Student: What chemical problem does this site pose?

Tutor: The target is a TIGR01244 family phosphatase from Pseudomonadota, possibly just one domain of it. The largely helical site mixes acidic side chains with small hydrophobic ones, so a binder has to cover greasy surface without burying charges unpaired. Nothing here is measured: the structures and the outcomes are all predictions.

Student: The target's sequence is MATINRLNESLSVAPQLQPEDMAELAKAGFKTVLNNRPDGESEDQPSSAELAAAAEAAGLEYAHQPVVGNNISDVDIDGFDAIVSLAEQPVLAFCRTGTRCTTLWALTQADEQDNASILANAEQAGYDLSQLADRLDQRRGQ

The starting minibinder, of 66 residues, is RERAKLSEKNEELKEYAYAALRSLYENGISEERLERAERVIEKFFKRYPDPEELARALVYLFFFLR

Predicted complex (target, then binder):
Amino acid sequence: MATINRLNESLSVAPQLQPEDMAELAKAGFKTVLNNRPDGESEDQPSSAELAAAAEAAGLEYAHQPVVGNNISDVDIDGFDAIVSLAEQPVLAFCRTGTRCTTLWALTQADEQDNASILANAEQAGYDLSQLADRLDQRRGQ
Amino acid sequence: RERAKLSEKNEELKEYAYAALRSLYENGISEERLERAERVIEKFFKRYPDPEELARALVYLFFFLR
Repeated sequence: MATINRLNESLSVAPQLQPEDMAELAKAGFKTVLNNRPDGESEDQPSSAELAAAAEAAGLEYAHQPVVGNNISDVDIDGFDAIVSLAEQPVLAFCRTGTRCTTLWALTQADEQDNASILANAEQAGYDLSQLADRLDQRRGQ
Repeated sequence: RERAKLSEKNEELKEYAYAALRSLYENGISEERLERAERVIEKFFKRYPDPEELARALVYLFFFLR
């Protein structure tokens, strides 16, 4: 099972999940799985449809918000914020490594926390987002 | 007058969004989820003054709630 990295009480992030992981996530107390990976990024990648079916079988809500990691837009950030806020919590978001999900989370926090707090939270979860500071400032200036 | 027309479109979208949210509440969405949805809707109205962008953001929001 992929390593689960907690960001806060509402949200954890992980690398790519397999259908088999859904029952363990439900046992761990997660209520919703959020897939941030476009289908077809890797040949061995489970499809969103396969993961949705496995999540439903385990009693989890499932959302698919495909985001391309090198081009995260404000609509992507606001969409991530909306999904996590509206979902049954806690939410487990995944992409290939968890970095894309953590970046989306960090950008949602630009209006809520200072950069040092956001980056420290990401680092504690295992993600070095130190290069994101300028993007956080740009988001906050909106 | 163009600003007034854009504001009227956004007010119509706002009414639609709250009507949809009220319907979800009547069908059992928890008060906690309702409160969170209202906060997200308010954020969207502040961030997206253009009605077409606002509409796309609202569709995204309500897609998950179904």

The first trial is K43N, in the binder's second helix. How does it fare?

Tutor: It is predicted to be neutral. Neither the start nor the variant docks in a reliable position, so trading a positive charge for a shorter amide cannot be read in terms of contacts. The start remains the best design so far.

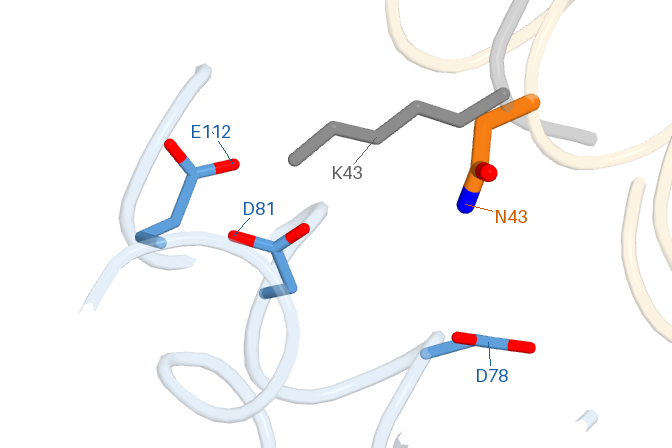
K43N near target Asp78, Asp81 and Glu112, with the old side chain gray, the new one orange and target residues blue. In every panel, a dashed line is a polar contact in that particular model; the discussion ignores those that don't recur across predictions.

Student: What about R36L+V40T+L61H?

Tutor: It underperforms in silico. The second helix loses a charge and gains a hydroxyl, while the third swaps leucine for a polar ring. With the docking still uncertain, no one substitution can be blamed.

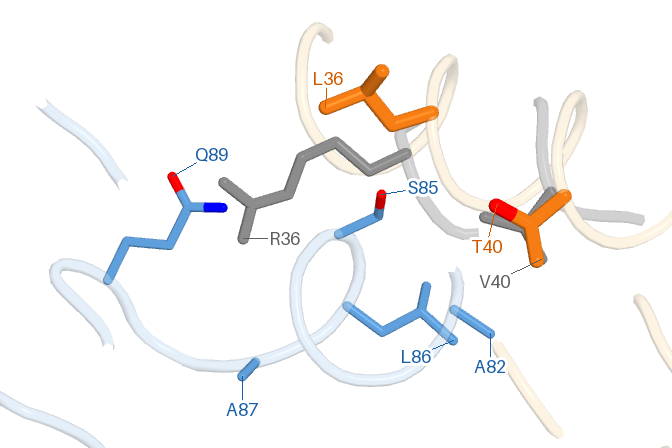
R36L and V40T near target Ala82, Ser85, Leu86 and Gln89.

Student: And R33L+F64M?

Tutor: Predicted binding is about the same. Removing a charge from the second helix and an aromatic ring from the third leaves the binder without a settled placement.

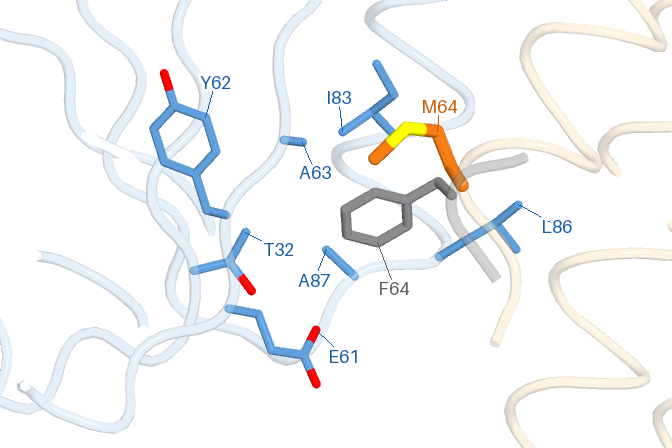
F64M near target Glu61, Ala63, Ile83 and Leu86.

Student: How does R36G+R47E+L61Y do?

Tutor: It is expected to be a weaker binder. Glycine tends to loosen helices, and glutamate may be repelled by an acidic site, but there are no dependable contacts to support either idea.

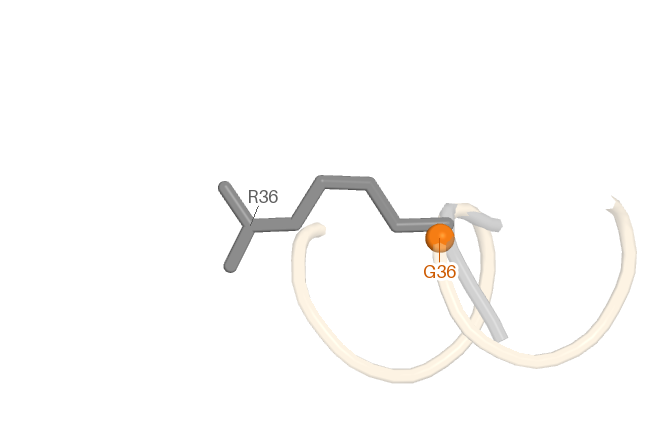
R36G, with the old binder laid onto the new pose and no target residue near enough to draw.

Student: What does R33E+R47E+L65V do?

Tutor: It is predicted to be deleterious. Both arginines in the second helix turn acidic, and the third gets valine, a poorer helix former. Charge repulsion is plausible, though the interface remains undefined.

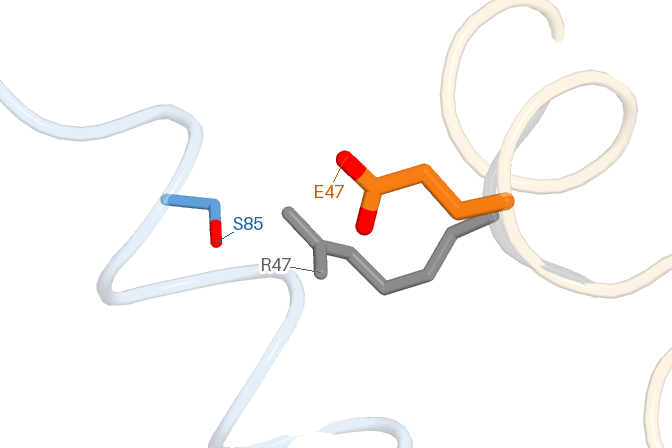
R47E near target Ser85, with the old binder laid onto the new pose.

Student: And F44E+R47F+Y48R?

Tutor: Predicted binding is weaker. This rearranges rings and charges along the end of the second helix and the following loop, without producing a convincing complex to explain the loss.

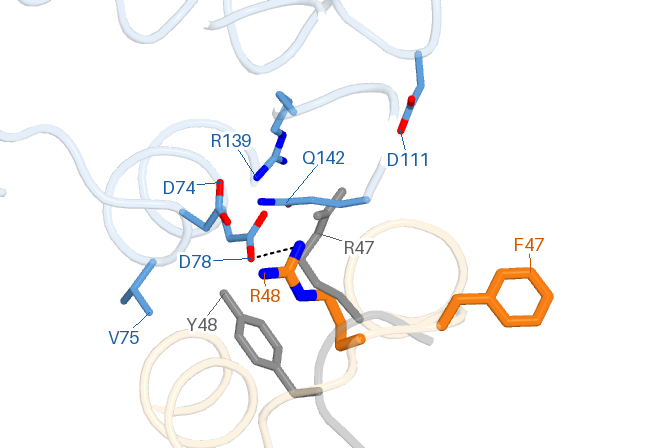
Y48R and R47F near target Asp74, Val75, Asp78, Asp111 and Arg139.

Student: What about F64Q alone?

Tutor: It is neutral in silico. An amide replaces the ring on the third helix, and the binder's placement stays uncertain.

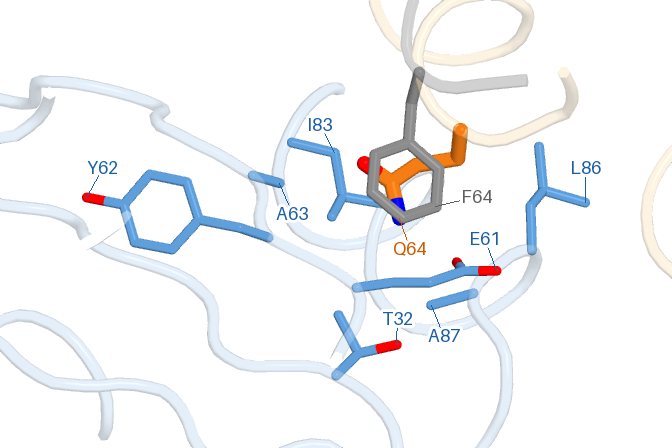
F64Q near target Glu61, Ala63, Ile83 and Leu86.

Student: And R33M alone?

Tutor: Predicted binding is essentially unchanged. Methionine keeps a long, flexible chain and drops the charge, which does nothing evident to anchor the binder.

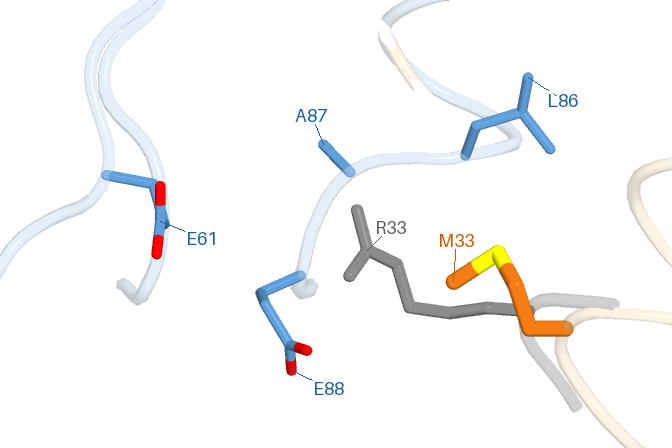
R33M near target Glu61, Leu86, Ala87 and Glu88.

Student: How about R33M+F64G?

Tutor: That is predicted to be neutral too. Even deleting the side chain at binder position 64 makes little difference, perhaps because there is no established interface to damage.

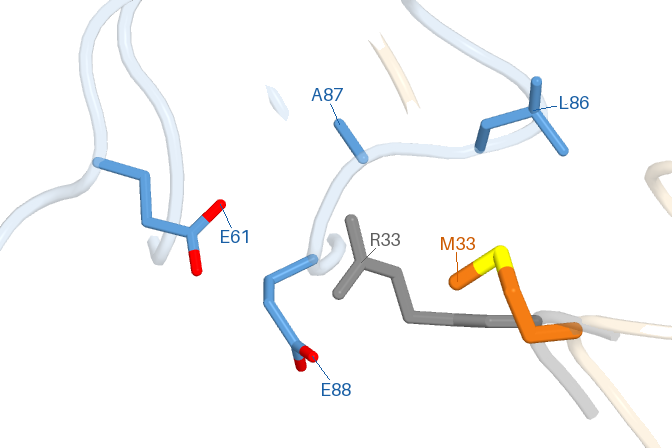
R33M, from the paired substitution, near target Glu61, Leu86, Ala87 and Glu88.

Student: What comes of Y48F+L61N+L65M?

Tutor: It performs about like the start in silico. The loop loses a hydroxyl, and the third helix trades leucines for an amide and a thioether. No trustworthy contacts emerge.

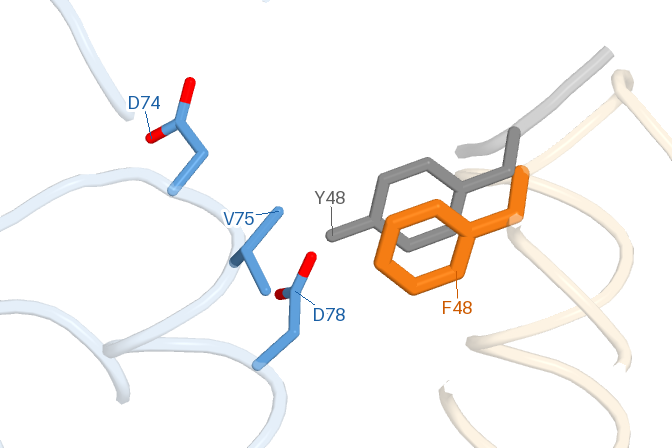
Y48F near target Asp74, Val75 and Asp78.

Student: And R36D+Y48L+L61F?

Tutor: It is expected to bind more weakly, and its docking is again unresolved. Every variant that replaces binder Arg36 has lost ground, but each also changes Leu61, so the cause is open. We still have the starting design.

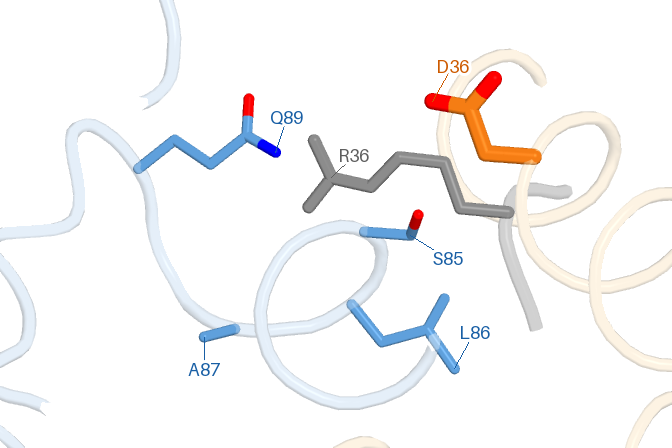
R36D near target Ser85, Leu86, Ala87 and Gln89.

Student: What about Y25H+V40F+E53D, one substitution in each helix?

Tutor: It outperforms the start by a large margin in silico and becomes the best design so far. The binder now takes up a well-defined position. Its Phe40 lies against target Asp81, Ala82 and Ser85, and its Asp53 meets target Val75, while its His25 makes no lasting contact. The larger hydrophobic side chain at position 40 may supply an anchor, but the three arrive together and share the credit.

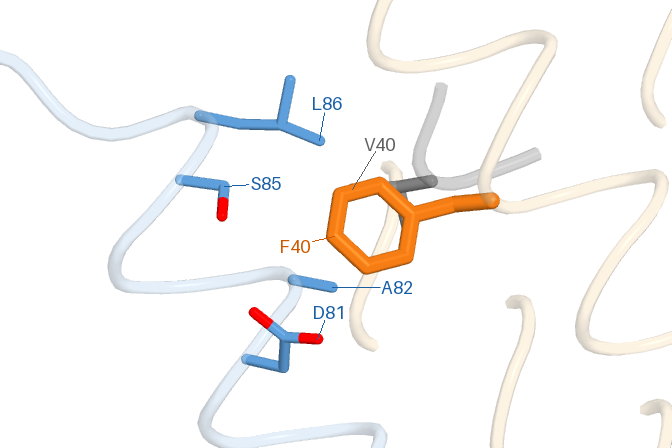
V40F near target Asp81, Ala82, Ser85 and Leu86.

Student: From that design, what does F44Y+R47T+Y48W do?

Tutor: Predicted binding is far weaker, and the defined docking disappears. Beforehand, all three binder residues converge on target Asp78. Phe44 covers it and target Ala82, Arg47 forms a salt bridge with it, and Tyr48 hydrogen-bonds to it and to the backbone of target Asp74 and Val75. Threonine has no charge, and tryptophan lacks tyrosine's hydroxyl, so the variant probably dismantles this network. The individual costs cannot be separated.

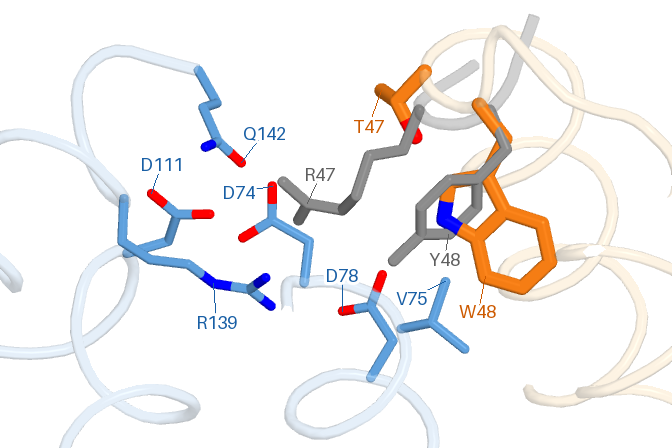
Y48W and R47T near target Asp74, Val75, Asp78 and Arg139, with the variant laid onto the earlier design's pose.

Student: And Y60I, in the third helix?

Tutor: It is expected to be a much stronger binder, and we carry it forward. Binder Tyr60 touches target Gln65, Gly79 and Ile83; isoleucine keeps those contacts and adds target Val75. A compact, branched hydrocarbon seems to suit this mostly nonpolar patch better than a long phenol.

Other contacts change too. Binder Arg33 gains a salt bridge with target Glu61, and binder Arg33 and Phe64 reach target Leu86. Binder Leu61 leaves that leucine, and binder Phe63 leaves target Ala63 and Ile83.

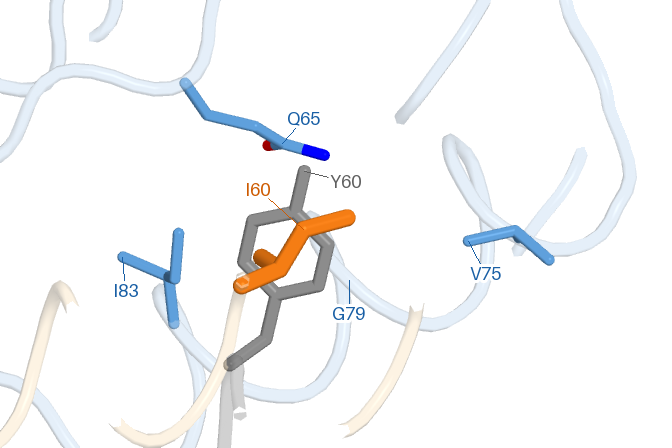
Y60I near target Gln65, Val75, Gly79 and Ile83.

Student: What happens with F40L+F64Q?

Tutor: It is predicted to be beneficial and is now the best design so far. Binder Leu40 keeps target Asp81 and Ala82 but gives up Ser85. Binder Gln64 keeps the phenylalanine's contacts with target Ile83 and Leu86, adds Ala82, and drops Glu61, Ala63 and Ala87.

The whole binder shifts. Its Arg33 loses the salt bridge and its packing against target Leu86. Its Arg36 moves from Leu86 to target Ser85, hydrogen-bonding to Gln89 and the backbone of Ala87. The slimmer side chains may permit this new seating, though the trial cannot apportion the gain.

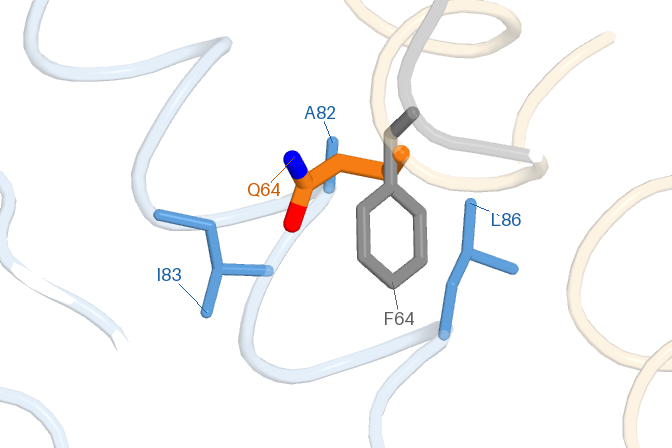
F64Q near target Ala82, Ile83 and Leu86, with the old binder laid onto the new pose.

Student: How does Q64M compare?

Tutor: It underperforms in silico, so glutamine stays. Methionine still touches target Ala82 and Ile83 but loses Leu86, and binder Arg36 slips off target Ser85. A greasier side chain is not automatically better beside hydrophobic residues. Glutamine may simply fit this seating more closely; no hydrogen bond from it to the target explains the difference.

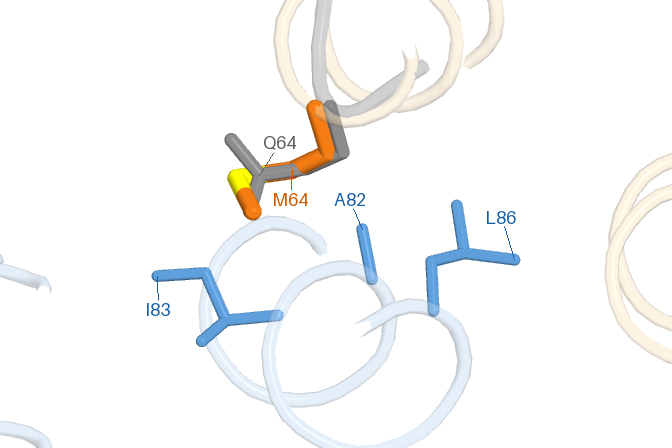
Q64M near target Ala82, Ile83 and Leu86.

Student: And K14L+L40F?

Tutor: It is predicted to be strongly deleterious. Binder position 14, in the first helix, has no stable target contact with either residue. Phe40 regains target Ser85, but the binder moves: its Arg36 loses Ser85, its Lys43 loses packing with target Glu112, and its Ile60 leaves target Asp78. New contacts, including a salt bridge from binder Arg33 to target Glu88, apparently do not compensate.

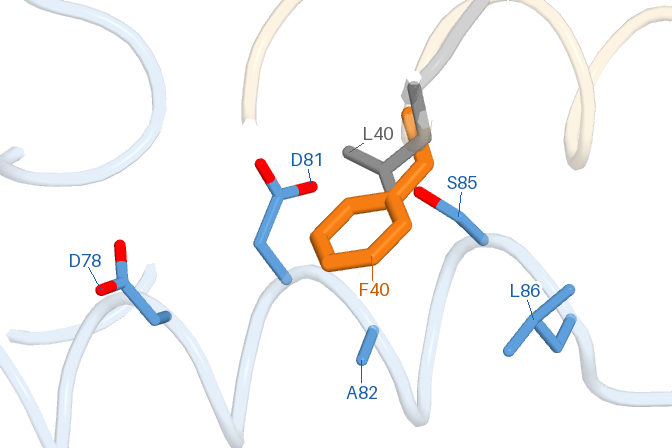
L40F, from the paired substitution, near target Asp78, Asp81, Ala82, Ser85 and Leu86.

Student: What about L40F by itself?

Tutor: Predicted binding is far weaker here too, so K14L is not needed for such a loss, and leucine stays. Phenylalanine touches the same target Asp81 and Ala82 as leucine, yet the binder shifts. Its Arg33 again pairs with target Glu88, and its Gln64 hydrogen-bonds to target Gln65. However, its Arg36 loses the hydrogen bond to target Gln89, its Ile60 leaves target Asp78, and its Leu61 leaves target Leu86.

The ring is probably too bulky for the seating adopted with Ile60 and Gln64, even though it was part of the large earlier gain over the valine design. A side chain's value depends on its neighbors.

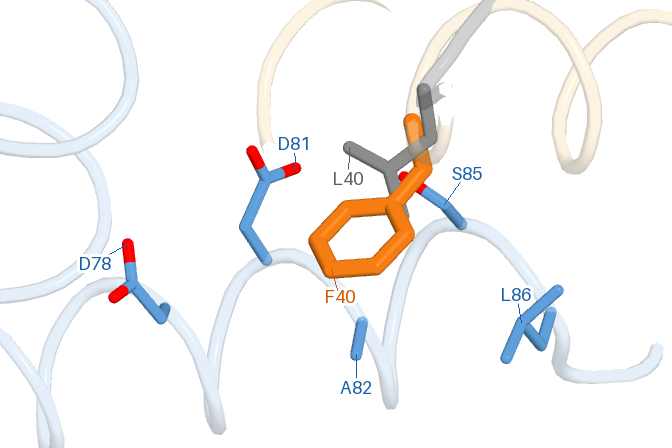
L40F alone near target Asp78, Asp81, Ala82, Ser85 and Leu86.

Student: Which design is best overall?

Tutor: The one carrying Y25H+V40L+E53D+Y60I+F64Q. It far outperforms the start in silico and has a confidently predicted interface. Its sequence is RERAKLSEKNEELKEYAYAALRSLHENGISEERLERAERLIEKFFKRYPDPEDLARALVILFFQLR

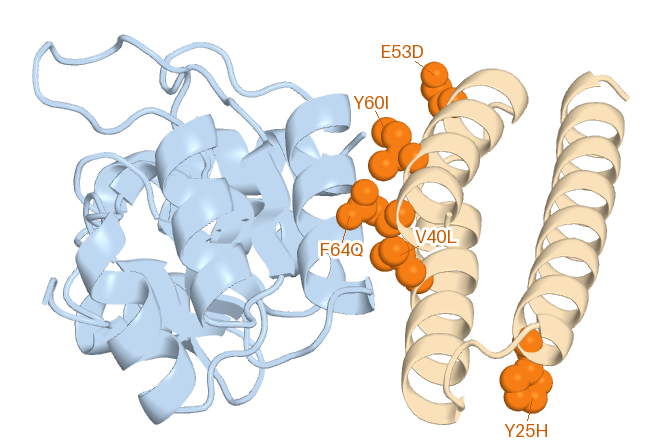
The whole final complex, with the target pale blue, the binder pale orange and side chains that differ from the start as orange spheres.

Student: So what does this target want from a binder?

Tutor: The predictions favor moderately sized side chains against the target helix running from Asp74 to Leu86. On the binder, that means Leu40 against target Asp81 and Ala82, Ile60 against Val75 and Asp78, and Gln64 against Ala82, Ile83 and Leu86. Binder Leu61 and Leu65 also cover target Leu86, while Phe44 and the hydrogen-bonding Tyr48 attend to target Asp78.

Long, basic side chains surround this core. Binder Lys43 forms salt bridges with target Asp81 and Glu112, and Arg47 forms one with target Asp111 despite the like charge of target Arg139 nearby. Binder Arg36 hydrogen-bonds to target Gln89 and the Ala87 backbone, and Arg33 to the Leu86 backbone. These roles rest mainly on modelled contacts, since none is changed alone in a well-docked design.

In this arrangement, the predictions argue against phenylalanine at binder position 40, tyrosine at 60, methionine at 64, and replacing Phe44, Arg47 and Tyr48 together. They favor a close fit over sheer bulk, with polar partners for the target's acids.